An antibody Fv against a KTSC domain-containing protein: a walk through single and paired edits

The target is a KTSC domain-containing protein from Gammaproteobacteria; the sequence shown may be one domain of a longer protein.

Target sequence: MTEWVSVSSTAICRIGYDAESMRMYIDFKDSDPVYTFCRVPENVFREFISARSVGRYYHQYIKDRYDC

The binder is an antibody Fv, a heavy-chain and a light-chain variable domain. Residues are numbered sequentially along each chain.

Starting design, heavy-chain then light-chain: VH: EVQLVESGAEVKKPGASVKVSCKASGYTSTNYFMHWVRQAPGQRLEWMGWIYFYSGTTKYSQKFQDRVTITRDTSASTAYMELSSLRSEDTAIYYCAREPPVTPGVPPDGLYNVMAYWGQGTLVTVSS VL: QSALTQPASVSGSPGQSITISCTGTSSDIGSGSRLSWFQQHPGKAPKLMLYDASKRPSGVSSRFSGSKSGNTASLTISGLQAEDEADYYCSSFIKGEDPVFGGGTKLTVL

The predicted pose of the binder on its target:
């Protein structure tokens, strides 16, 4: 089951996570497709959605690290 | 220092199952991926699957998905690989291999998504 | 079936440099892929020599270097020594989830 969280960000609408597959999904404001990320630990997802700046967190810790 | 110690060599008949263990020491985190990789005599390394040790979530190679089960016991810091319906071509050395742990909020140092630590290997011989 | 292609063998004399190639698809070796190199002596477990195509973990000699261009990664061993005689494997993650290994290259030091 995918847990979706709406976030307050200029670049990201919402973030989804499926713990059974360890897949994370990001719905960006300026893009039609939802992007899939693979082998994402749940604690990374939890920190991501709780970050002071979700956009900065993405750039620093997610981008180019969990690509499928 | 991280050490992975596997269980001893096994001799099996076709049709049986084998369960290999891999005990991690020198480390207390559970936020890491553990892989199982085998190597038949004179052959290449062959990936079988991984387990995320914290949650027990697994992914299996398409080749092995019908016969392999990977589990873990967090209190024993031990992962297990069970291969069923053994055939002579399953004769191989079976390795566990571990990725460095994931620490949230710490930038990866680049040693991430890589099989950095390996067990000594477990020889499984399947003979009729 | 084979995801990553390596030469079956290479050889060199002590003190020389040799290069081992690893060729795959753009998704296997191209931008964003996480390519590793492993050394395996007979009867021993593989040892990580390079990660991210070119980075060395602590304890690996600077004689080992790596590069990536297009769909080919290269492992270069300079100042070849007798103990470098081993099998060498490249590895990458297919679609970020499934590791795959090359067929391996036997290095002989003459």
């Amino acid at each position: 089951m995918t847990e979706w969280v709406s976030v307050s960000s200029t670049a990201i609408c919402r973030i989804g996570y499926d713990a059974e597959s360890m897949r994370m999904y990001i719905d960006f404001k300026d893009s039609d497709p939802v992007y899939t990320f693979c082998r994402v630990p749940e604690n990374v997802f939890r920190e991501f959605i709780s970050a002071r700046s979700v956009g900065r967190y993405y750039h620093q810790y997610i981008k180019d690290r969990y690509d499928c | 220092e991280v050490q992975l110690v596997e269980s001893g060599a096994e001799v099996k008949k076709p049709g049986a199952s084998v369960k290999v263990s891999c005990k991690a020491s020198g480390y207390t985190s559970t936020n890491y991926f553990m892989h199982w990789v085998r190597q038949a005599p004179g052959q290449r390394l062959e990936w079988m699957g991984w387990i995320y040790f914290y949650s027990g979530t697994t992914k299996y190679s398409q080749k092995f998905q019908d016969r392999v089960t990977i589990t873990r016991d967090t209190s024993a810091s031990t992962a297990y690989m069970e291969l069923s319906s053994l055939r002579s071509e399953d004769t191989a050395i079976y390795y566990c291999a571990r990725e460095p742990p994931v620490t949230p909020g710490v930038p990866p140092d680049g040693l991430y998504n890589v099989m950095a630590y390996w067990g000594q290997g477990t020889l499984v011989t399947v003979s009729s | 079936q084979s995801a990553l292609t390596q030469p079956a063998s290479v050889s060199g004399s002590p003190g020389q440099s040799i290069t081992i190639s690893c060729t795959g698809t753009s998704s296997d070796i191209g931008s964003g892929s996480r390519l590793s190199w492993f050394q395996q002596h007979p009867g021993k477990a593989p040892k990580l020599m390079l990660y991210d195509a070119s980075k060395r973990p602590s304890g690996v000699s600077s004689r080992f270097s790596g590069s990536k261009s297009g769909n080919t990664a290269s492992l270069t061993i300079s100042g070849l020594q007798a103990e470098d005689e081993a099998d060498y494997y490249c590895s990458s993650f297919i679609k970020g989830e499934d590791p795959v290994f090359g067929g391996g290259t036997k290095l002989t030091v003459l």

Both the structures and the outcomes described here are computed, not measured, so every statement about binding is a prediction.

The site on the target mixes several kinds of chemistry. Met22 and Pro41 offer nonpolar surface, Arg23, Arg39 and Arg65 bring positive charge, and Asn43, Glu47 and Tyr61 lie on helices. In the starting model, heavy-chain Phe33, Trp50 and Tyr52 cover Met22, with the first two also against Arg39 and Tyr52 against Pro41. Heavy-chain Glu99 pairs with Arg39, and light-chain Glu97 pairs with Arg23. The long third loop of the heavy chain reaches across to Asn43, Glu47, Tyr61 and Arg65.

Each candidate below changes one or two residues of the reference, meaning the best design so far. A candidate replaces the reference only if it is predicted to be better.

Candidate 1. The edit is heavy-chain Trp50 to Glu. Trp50 sits in the second loop, its broad aromatic side chain resting on target Met22 and Arg39. The edit is computed to be strongly unfavorable, and the reference stays. The model no longer places Glu50 with confidence, so no new contacts can be read. Glutamate could in principle attract Arg39, but it lacks the aromatic surface that covers Met22, which probably matters more.

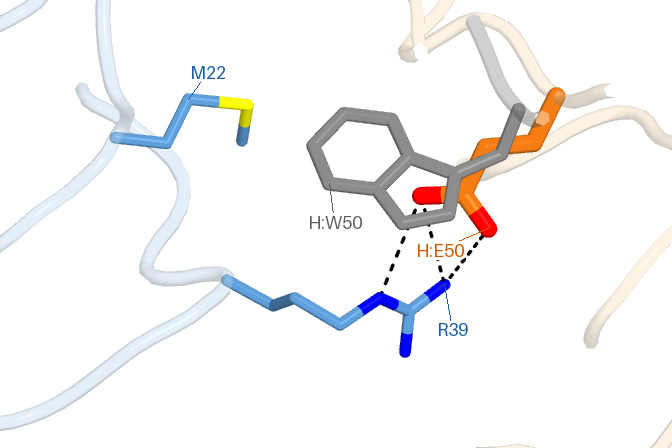
Heavy-chain Trp50 to Glu, with the old side chain in gray, the new one in orange, and target Met22 and Arg39 in blue. Only one of the repeated predictions is pictured each time, with dashes for its possible hydrogen bonds; only those that persist from model to model count as bonds in the text.

Candidate 2. Here heavy-chain Pro107 becomes Leu. Pro107 is in the third loop, where it packs against target Tyr61. Computed binding goes up, and Leu107 joins the reference. Oddly, Leu107 makes only slight contact with Tyr61, so its own contacts don't explain the gain. A hydrogen bond from the backbone of heavy-chain Val102 to target Asn43 appears in the new model and may contribute.

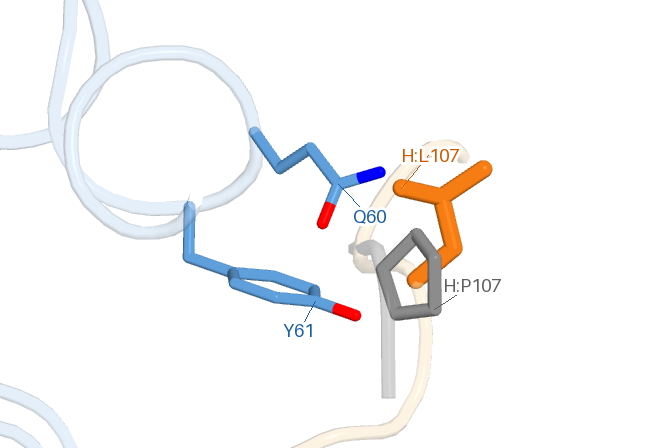
Heavy-chain Pro107 to Leu, beside target Gln60 and Tyr61.

Candidate 3. Two heavy-chain edits come together: Trp50 to Gly and Val106 to Tyr. Trp50 lies over target Met22 and Arg39, while Val106 grazes Tyr61. This pair scores far below the reference, which is kept. Neither new residue has a reliably predicted position. Glycine has no side chain to cover Met22 and Arg39, a likely reason for the loss, though the share due to Tyr106 can't be separated.

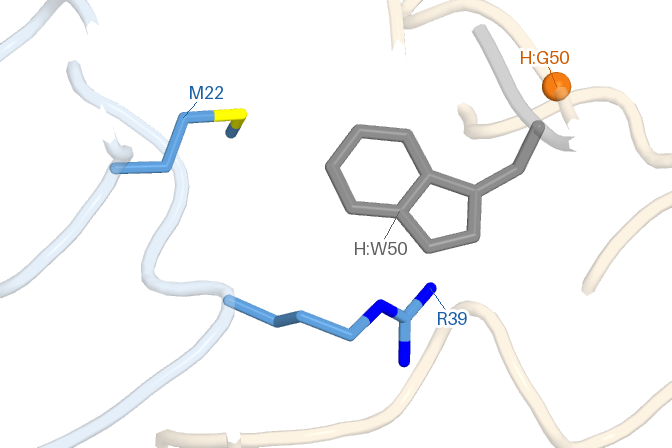
Heavy-chain Trp50 to Gly, laid onto the earlier design's pose, with target Met22 and Arg39.

Candidate 4. The first heavy-chain loop takes two edits, Asn31 to Asp and Phe33 to Pro. Asn31 rests against target Asn43, and Phe33 against Met22 and Arg39. Computed binding goes down sharply, so the reference is unchanged. Confidence in the pose is lost at both positions. Proline is smaller than phenylalanine and has no aromatic ring to lay on Met22 and Arg39, which may account for much of the drop; the effect of Asp31 alone remains unknown.

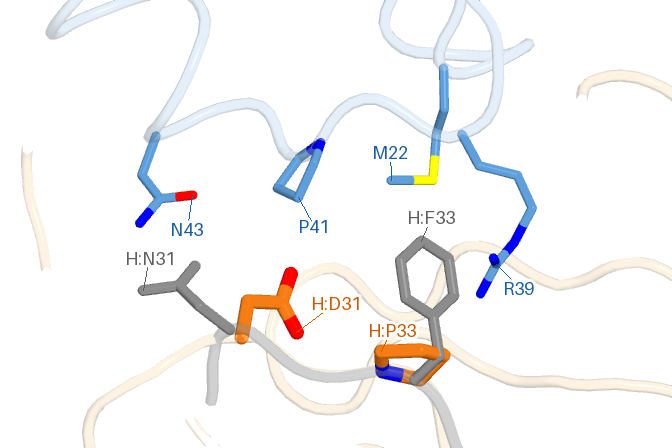
Heavy-chain Asn31 to Asp and Phe33 to Pro, laid onto the earlier design's pose, with target Met22, Arg39, Pro41 and Asn43.

Candidate 5. This one pairs heavy-chain Asn113 to Ser with light-chain Glu97 to Arg. The Asn113 side chain hydrogen-bonds to target Arg39 and to the backbone of Arg65; Glu97 forms a salt bridge with Arg23 and packs on Cys38. The pair is computed to be unfavorable and is not carried forward. Ser113 only brushes Arg39, and Arg97 lightly meets Cys68. Light-chain Lys95 gains contacts with Arg39 and Tyr66, evidently without making up the difference. Replacing a negative charge with a positive one near Arg23 is a plausible cause.

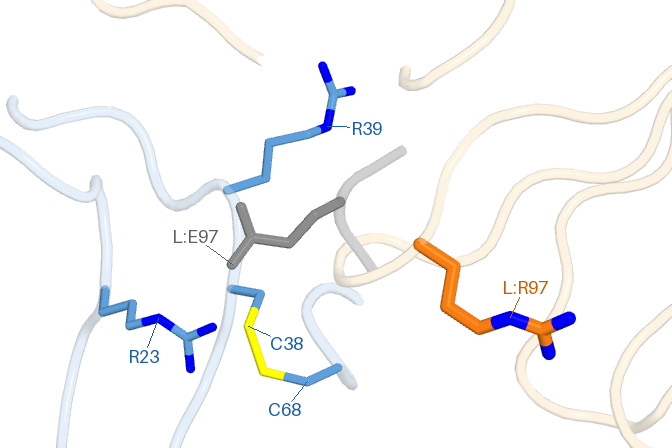
Light-chain Glu97 to Arg, near target Arg23, Cys38, Arg39 and Cys68.

Candidate 6. Both edits fall in the third light-chain loop: Phe93 to Leu and Glu97 to Gly. Phe93 packs on target Arg39, and Glu97 holds its salt bridge with Arg23 and its contact with Cys38. The candidate scores below the reference, which stands. Leu93 touches Arg39 only weakly and Gly97 has no steady contact, while heavy-chain Pro104 gains Val44 and light-chain Lys95 gains Cys68. Losing the charge opposite Arg23 may hurt, but so may losing the aromatic ring at 93.

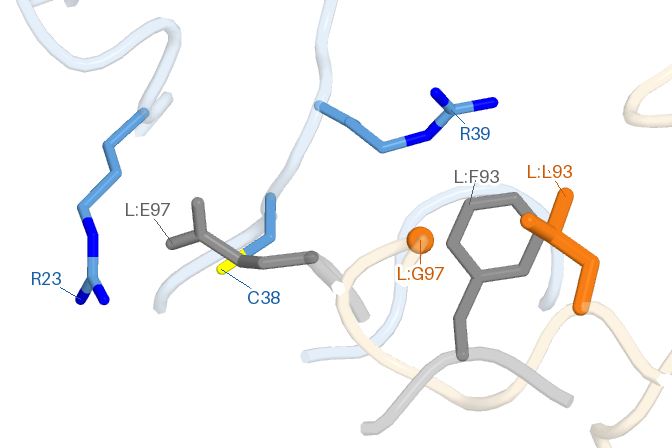
Light-chain Phe93 to Leu and Glu97 to Gly, near target Arg23, Cys38 and Arg39.

Candidate 7. In the third heavy-chain loop, Val102 becomes Glu and Leu107 becomes Asn. Val102 packs on target Pro41 while its backbone hydrogen-bonds to Asn43; Leu107 makes slight contact with Tyr61. Together the edits are computed to be strongly unfavorable, and the reference keeps both old residues. Glu102 still packs on Pro41 and gains a hydrogen bond to Tyr66, but the backbone bond to Asn43 disappears, as does heavy-chain Asn31's packing there. Asn107 barely meets Arg65. A charged side chain probably suits the nonpolar face of Pro41 less well than valine, though the two edits can't be told apart.

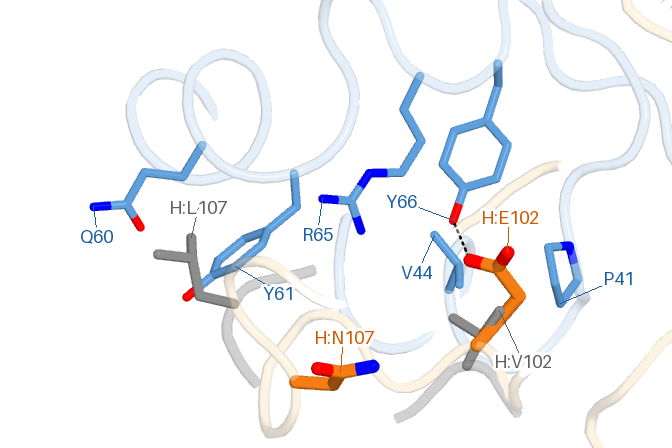
Heavy-chain Val102 to Glu and Leu107 to Asn, near target Pro41, Val44, Gln60, Tyr61, Arg65 and Tyr66.

Candidate 8. Heavy-chain Pro108 to Trp is the only edit. Pro108, also in the third loop, packs on target Tyr61 and Arg65. With tryptophan there, computed binding goes down, and proline is retained. Trp108 keeps Arg65 but not Tyr61. Elsewhere, two contacts with Asn43 are lost, from heavy-chain Asn31 and the Val102 backbone, while Pro104 gains Val44. The much larger side chain may not fit without disturbing its surroundings.

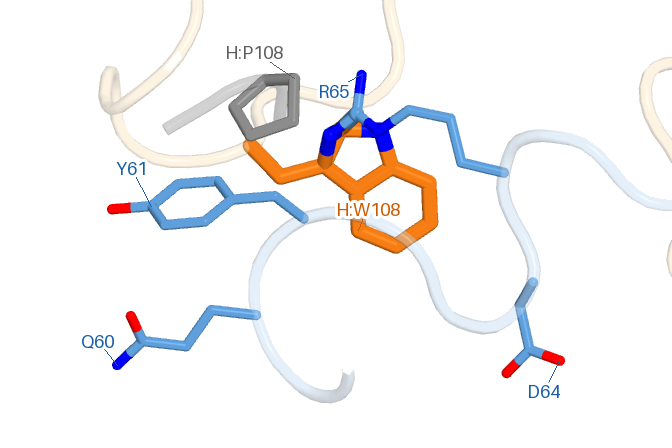
Heavy-chain Pro108 to Trp, beside target Gln60, Tyr61, Asp64 and Arg65.

Candidate 9. Two heavy-chain asparagines become serine, Asn31 and Asn113. Asn31 packs on target Asn43; Asn113 hydrogen-bonds to Arg39 and to the backbone of Arg65. The reference scores above this candidate and remains in place. Both serines make only faint contact with the residues their predecessors held, and the Val102 backbone bond to Asn43 goes too, although Pro104 gains Val44. Serine is polar but shorter, so it may reach these partners poorly.

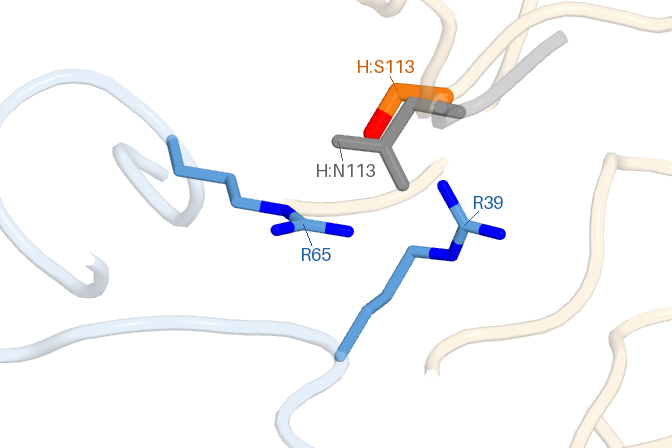
Heavy-chain Asn113 to Ser, near target Arg39 and Arg65.

Candidate 10. Heavy-chain Asn113 changes to Gly and light-chain Glu97 to Leu. The first supplies hydrogen bonds to target Arg39 and the Arg65 backbone, the second a salt bridge with Arg23 and packing on Cys38. The combination is computed to be unfavorable, leaving the reference as it was. Gly113 hardly touches Arg39, and Leu97 has no lasting contact. Heavy-chain Tyr112 swaps its packing on Arg65 for a hydrogen bond to the Arg39 backbone. Neither new side chain can replace the polar or charged interactions, a likely reason for the decline.

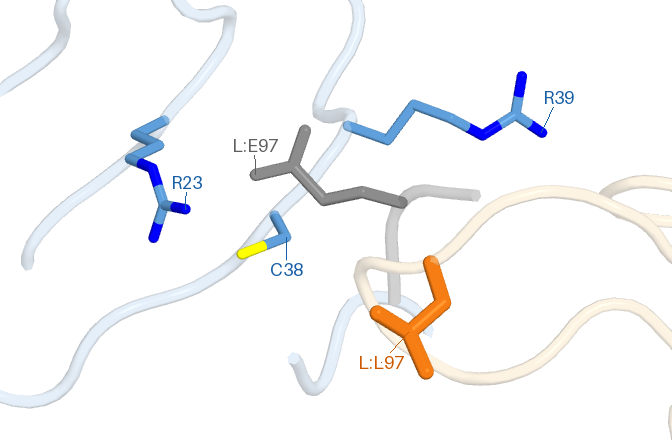
Light-chain Glu97 to Leu, near target Arg23, Cys38 and Arg39.

Candidate 11. Heavy-chain Asn31 becomes Phe, and light-chain Ser31 becomes Arg. Asn31 packs on target Asn43, whereas Ser31, in the first light-chain loop, has no steady target contact. Computed binding goes up, and both edits enter the reference. Phe31 still packs on Asn43, heavy-chain Tyr52 gains a hydrogen bond to that same residue, and Arg31 shows no steady contact in this model. Phenylalanine's larger surface may help at Asn43, but the pair doesn't show which edit matters.

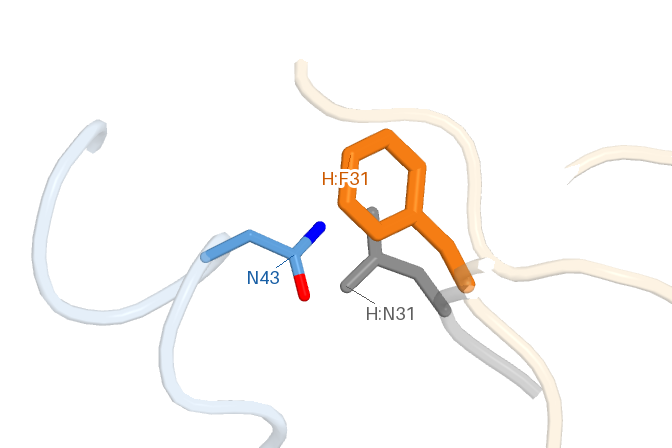
Heavy-chain Asn31 to Phe, with target Asn43.

Candidate 12. Two heavy-chain threonines change: Thr57 to Val and Thr103 to Ile. The Thr57 side chain hydrogen-bonds to the backbone of target Ala19 and packs on Met22; Thr103 has no steady contact. The pair is computed to be favorable and becomes the reference. Val57 gives up the hydrogen bond but keeps Met22, and Ile103 still lacks a steady partner. A fully nonpolar side chain may suit Met22 better, though any contribution from Ile103 is unexplained by contacts.

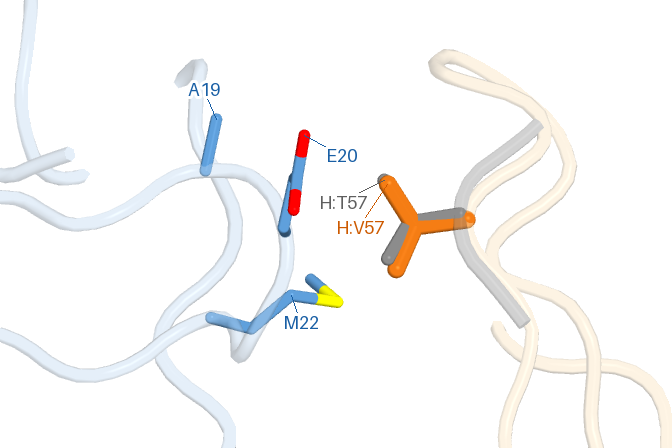
Heavy-chain Thr57 to Val, near target Ala19, Glu20 and Met22.

Candidate 13. Heavy-chain Pro104 to Ser is joined by light-chain Lys95 to Arg. Pro104 packs on target Val44 and Glu47; Lys95 lightly touches Cys38, Asp67 and Cys68. Computed binding is essentially unchanged, so the reference is kept. Ser104 trades packing for a hydrogen bond to Glu47, and Arg95, with the same positive charge as lysine, stays in loose contact with Cys38 and Cys68. The exchange of one contact type for another may simply balance out.

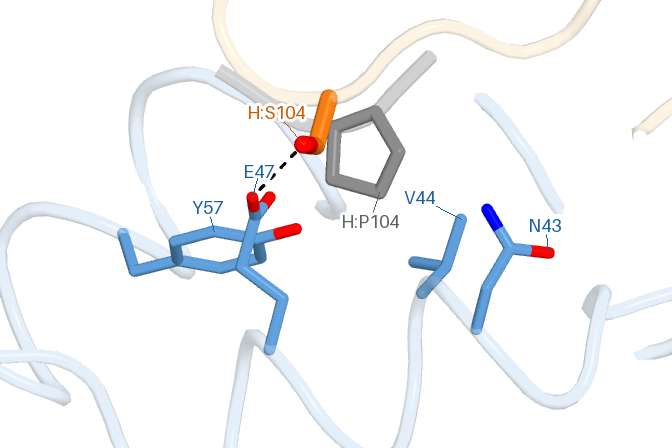
Heavy-chain Pro104 to Ser, near target Asn43, Val44, Glu47 and Tyr57.

Candidate 14. Heavy-chain Tyr52 is changed to Glu. Tyr52, in the second loop, packs on target Met22 and Pro41 and hydrogen-bonds to Asn43. The candidate scores far below the reference, which is retained. No trustworthy pose emerges for Glu52. Glutamate can still form hydrogen bonds, but it has no aromatic ring to cover Met22 and Pro41, and that is the probable weakness.

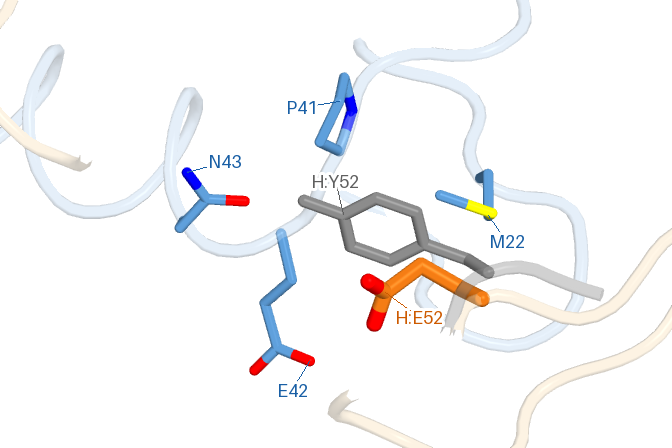
Heavy-chain Tyr52 to Glu, laid onto the earlier design's pose, with target Met22, Pro41, Glu42 and Asn43.

Candidate 15. The edits are heavy-chain Trp50 to Ser and Asn113 to His. Trp50 covers target Met22 and Arg39, and Asn113 hydrogen-bonds to Arg39. Together they are computed to be strongly unfavorable, and the reference is unchanged. Neither residue is placed with confidence. Small, polar serine can't supply tryptophan's aromatic surface, which likely weighs heavily; what His113 would do alone stays open.

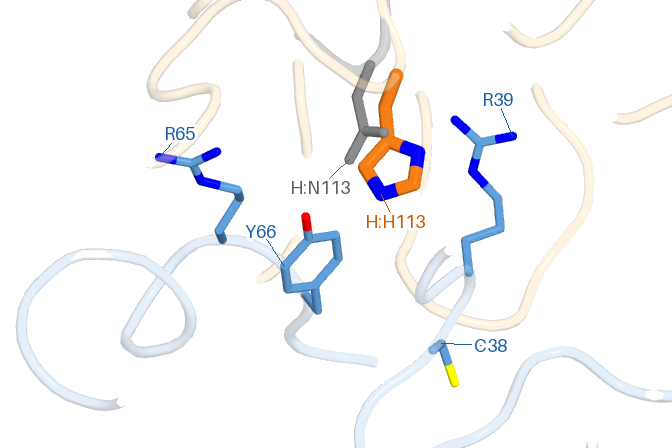
Heavy-chain Asn113 to His, laid onto the earlier design's pose, with target Cys38, Arg39, Arg65 and Tyr66.

The overall best is candidate 12, which scores far above the starting design. It carries heavy-chain Phe31, Val57, Ile103 and Leu107, and light-chain Arg31. In its final model, light-chain Arg31 forms a salt bridge with target Asp64, a contact that was not steady when the edit first appeared.

Final design, heavy-chain then light-chain: VH: EVQLVESGAEVKKPGASVKVSCKASGYTSTFYFMHWVRQAPGQRLEWMGWIYFYSGVTKYSQKFQDRVTITRDTSASTAYMELSSLRSEDTAIYYCAREPPVIPGVLPDGLYNVMAYWGQGTLVTVSS VL: QSALTQPASVSGSPGQSITISCTGTSSDIGRGSRLSWFQQHPGKAPKLMLYDASKRPSGVSSRFSGSKSGNTASLTISGLQAEDEADYYCSSFIKGEDPVFGGGTKLTVL

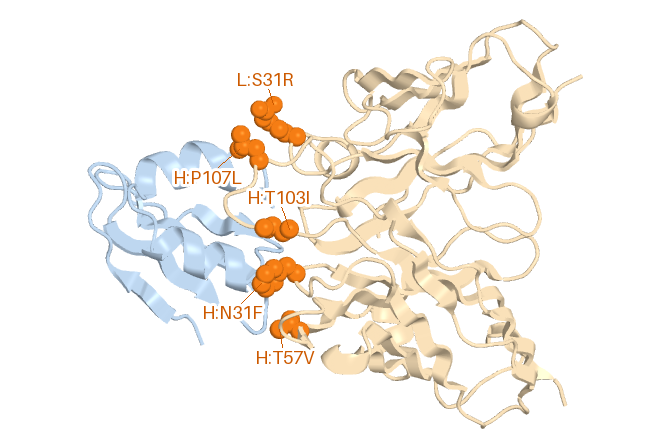
The whole final complex, target in pale blue and binder in pale orange, with side chains that differ from the start as orange spheres.

What this target wants from a binder, as far as the predictions go, is first an aromatic cover over Met22 and its neighbors Arg39 and Pro41. Heavy-chain Trp50 and Tyr52 carry it: glutamate fails at both when tried alone, and glycine and serine at 50 fare no better in pairs. Phe33 appears to belong to the same group, though its only replacement, proline, came with a second edit. At heavy-chain 57, a small nonpolar side chain against Met22 is favored, with the same caution.

The arginines call for complementary partners. Heavy-chain Glu99 pairs with Arg39 throughout and was never varied. Light-chain Glu97 faces Arg23, and arginine, glycine and leucine there all belong to weaker pairs, so a negative charge looks worth keeping. Heavy-chain Asn113 is best left alone too, since serine, glycine and histidine appear only in weaker pairs. An aromatic residue at light-chain 93 seems sensible against Arg39, on thinner evidence.

Toward the helix, the predictions favor a nonpolar residue at heavy-chain 102 against Pro41 and tolerate either proline or serine at 104 near Glu47. Phenylalanine at heavy-chain 31 is a reasonable choice beside Asn43. Leucine is favored over proline at 107, but proline over bulky tryptophan at 108. Above all, avoid putting small or charged side chains where the aromatic cover sits, and avoid giving up the negative charge opposite Arg23.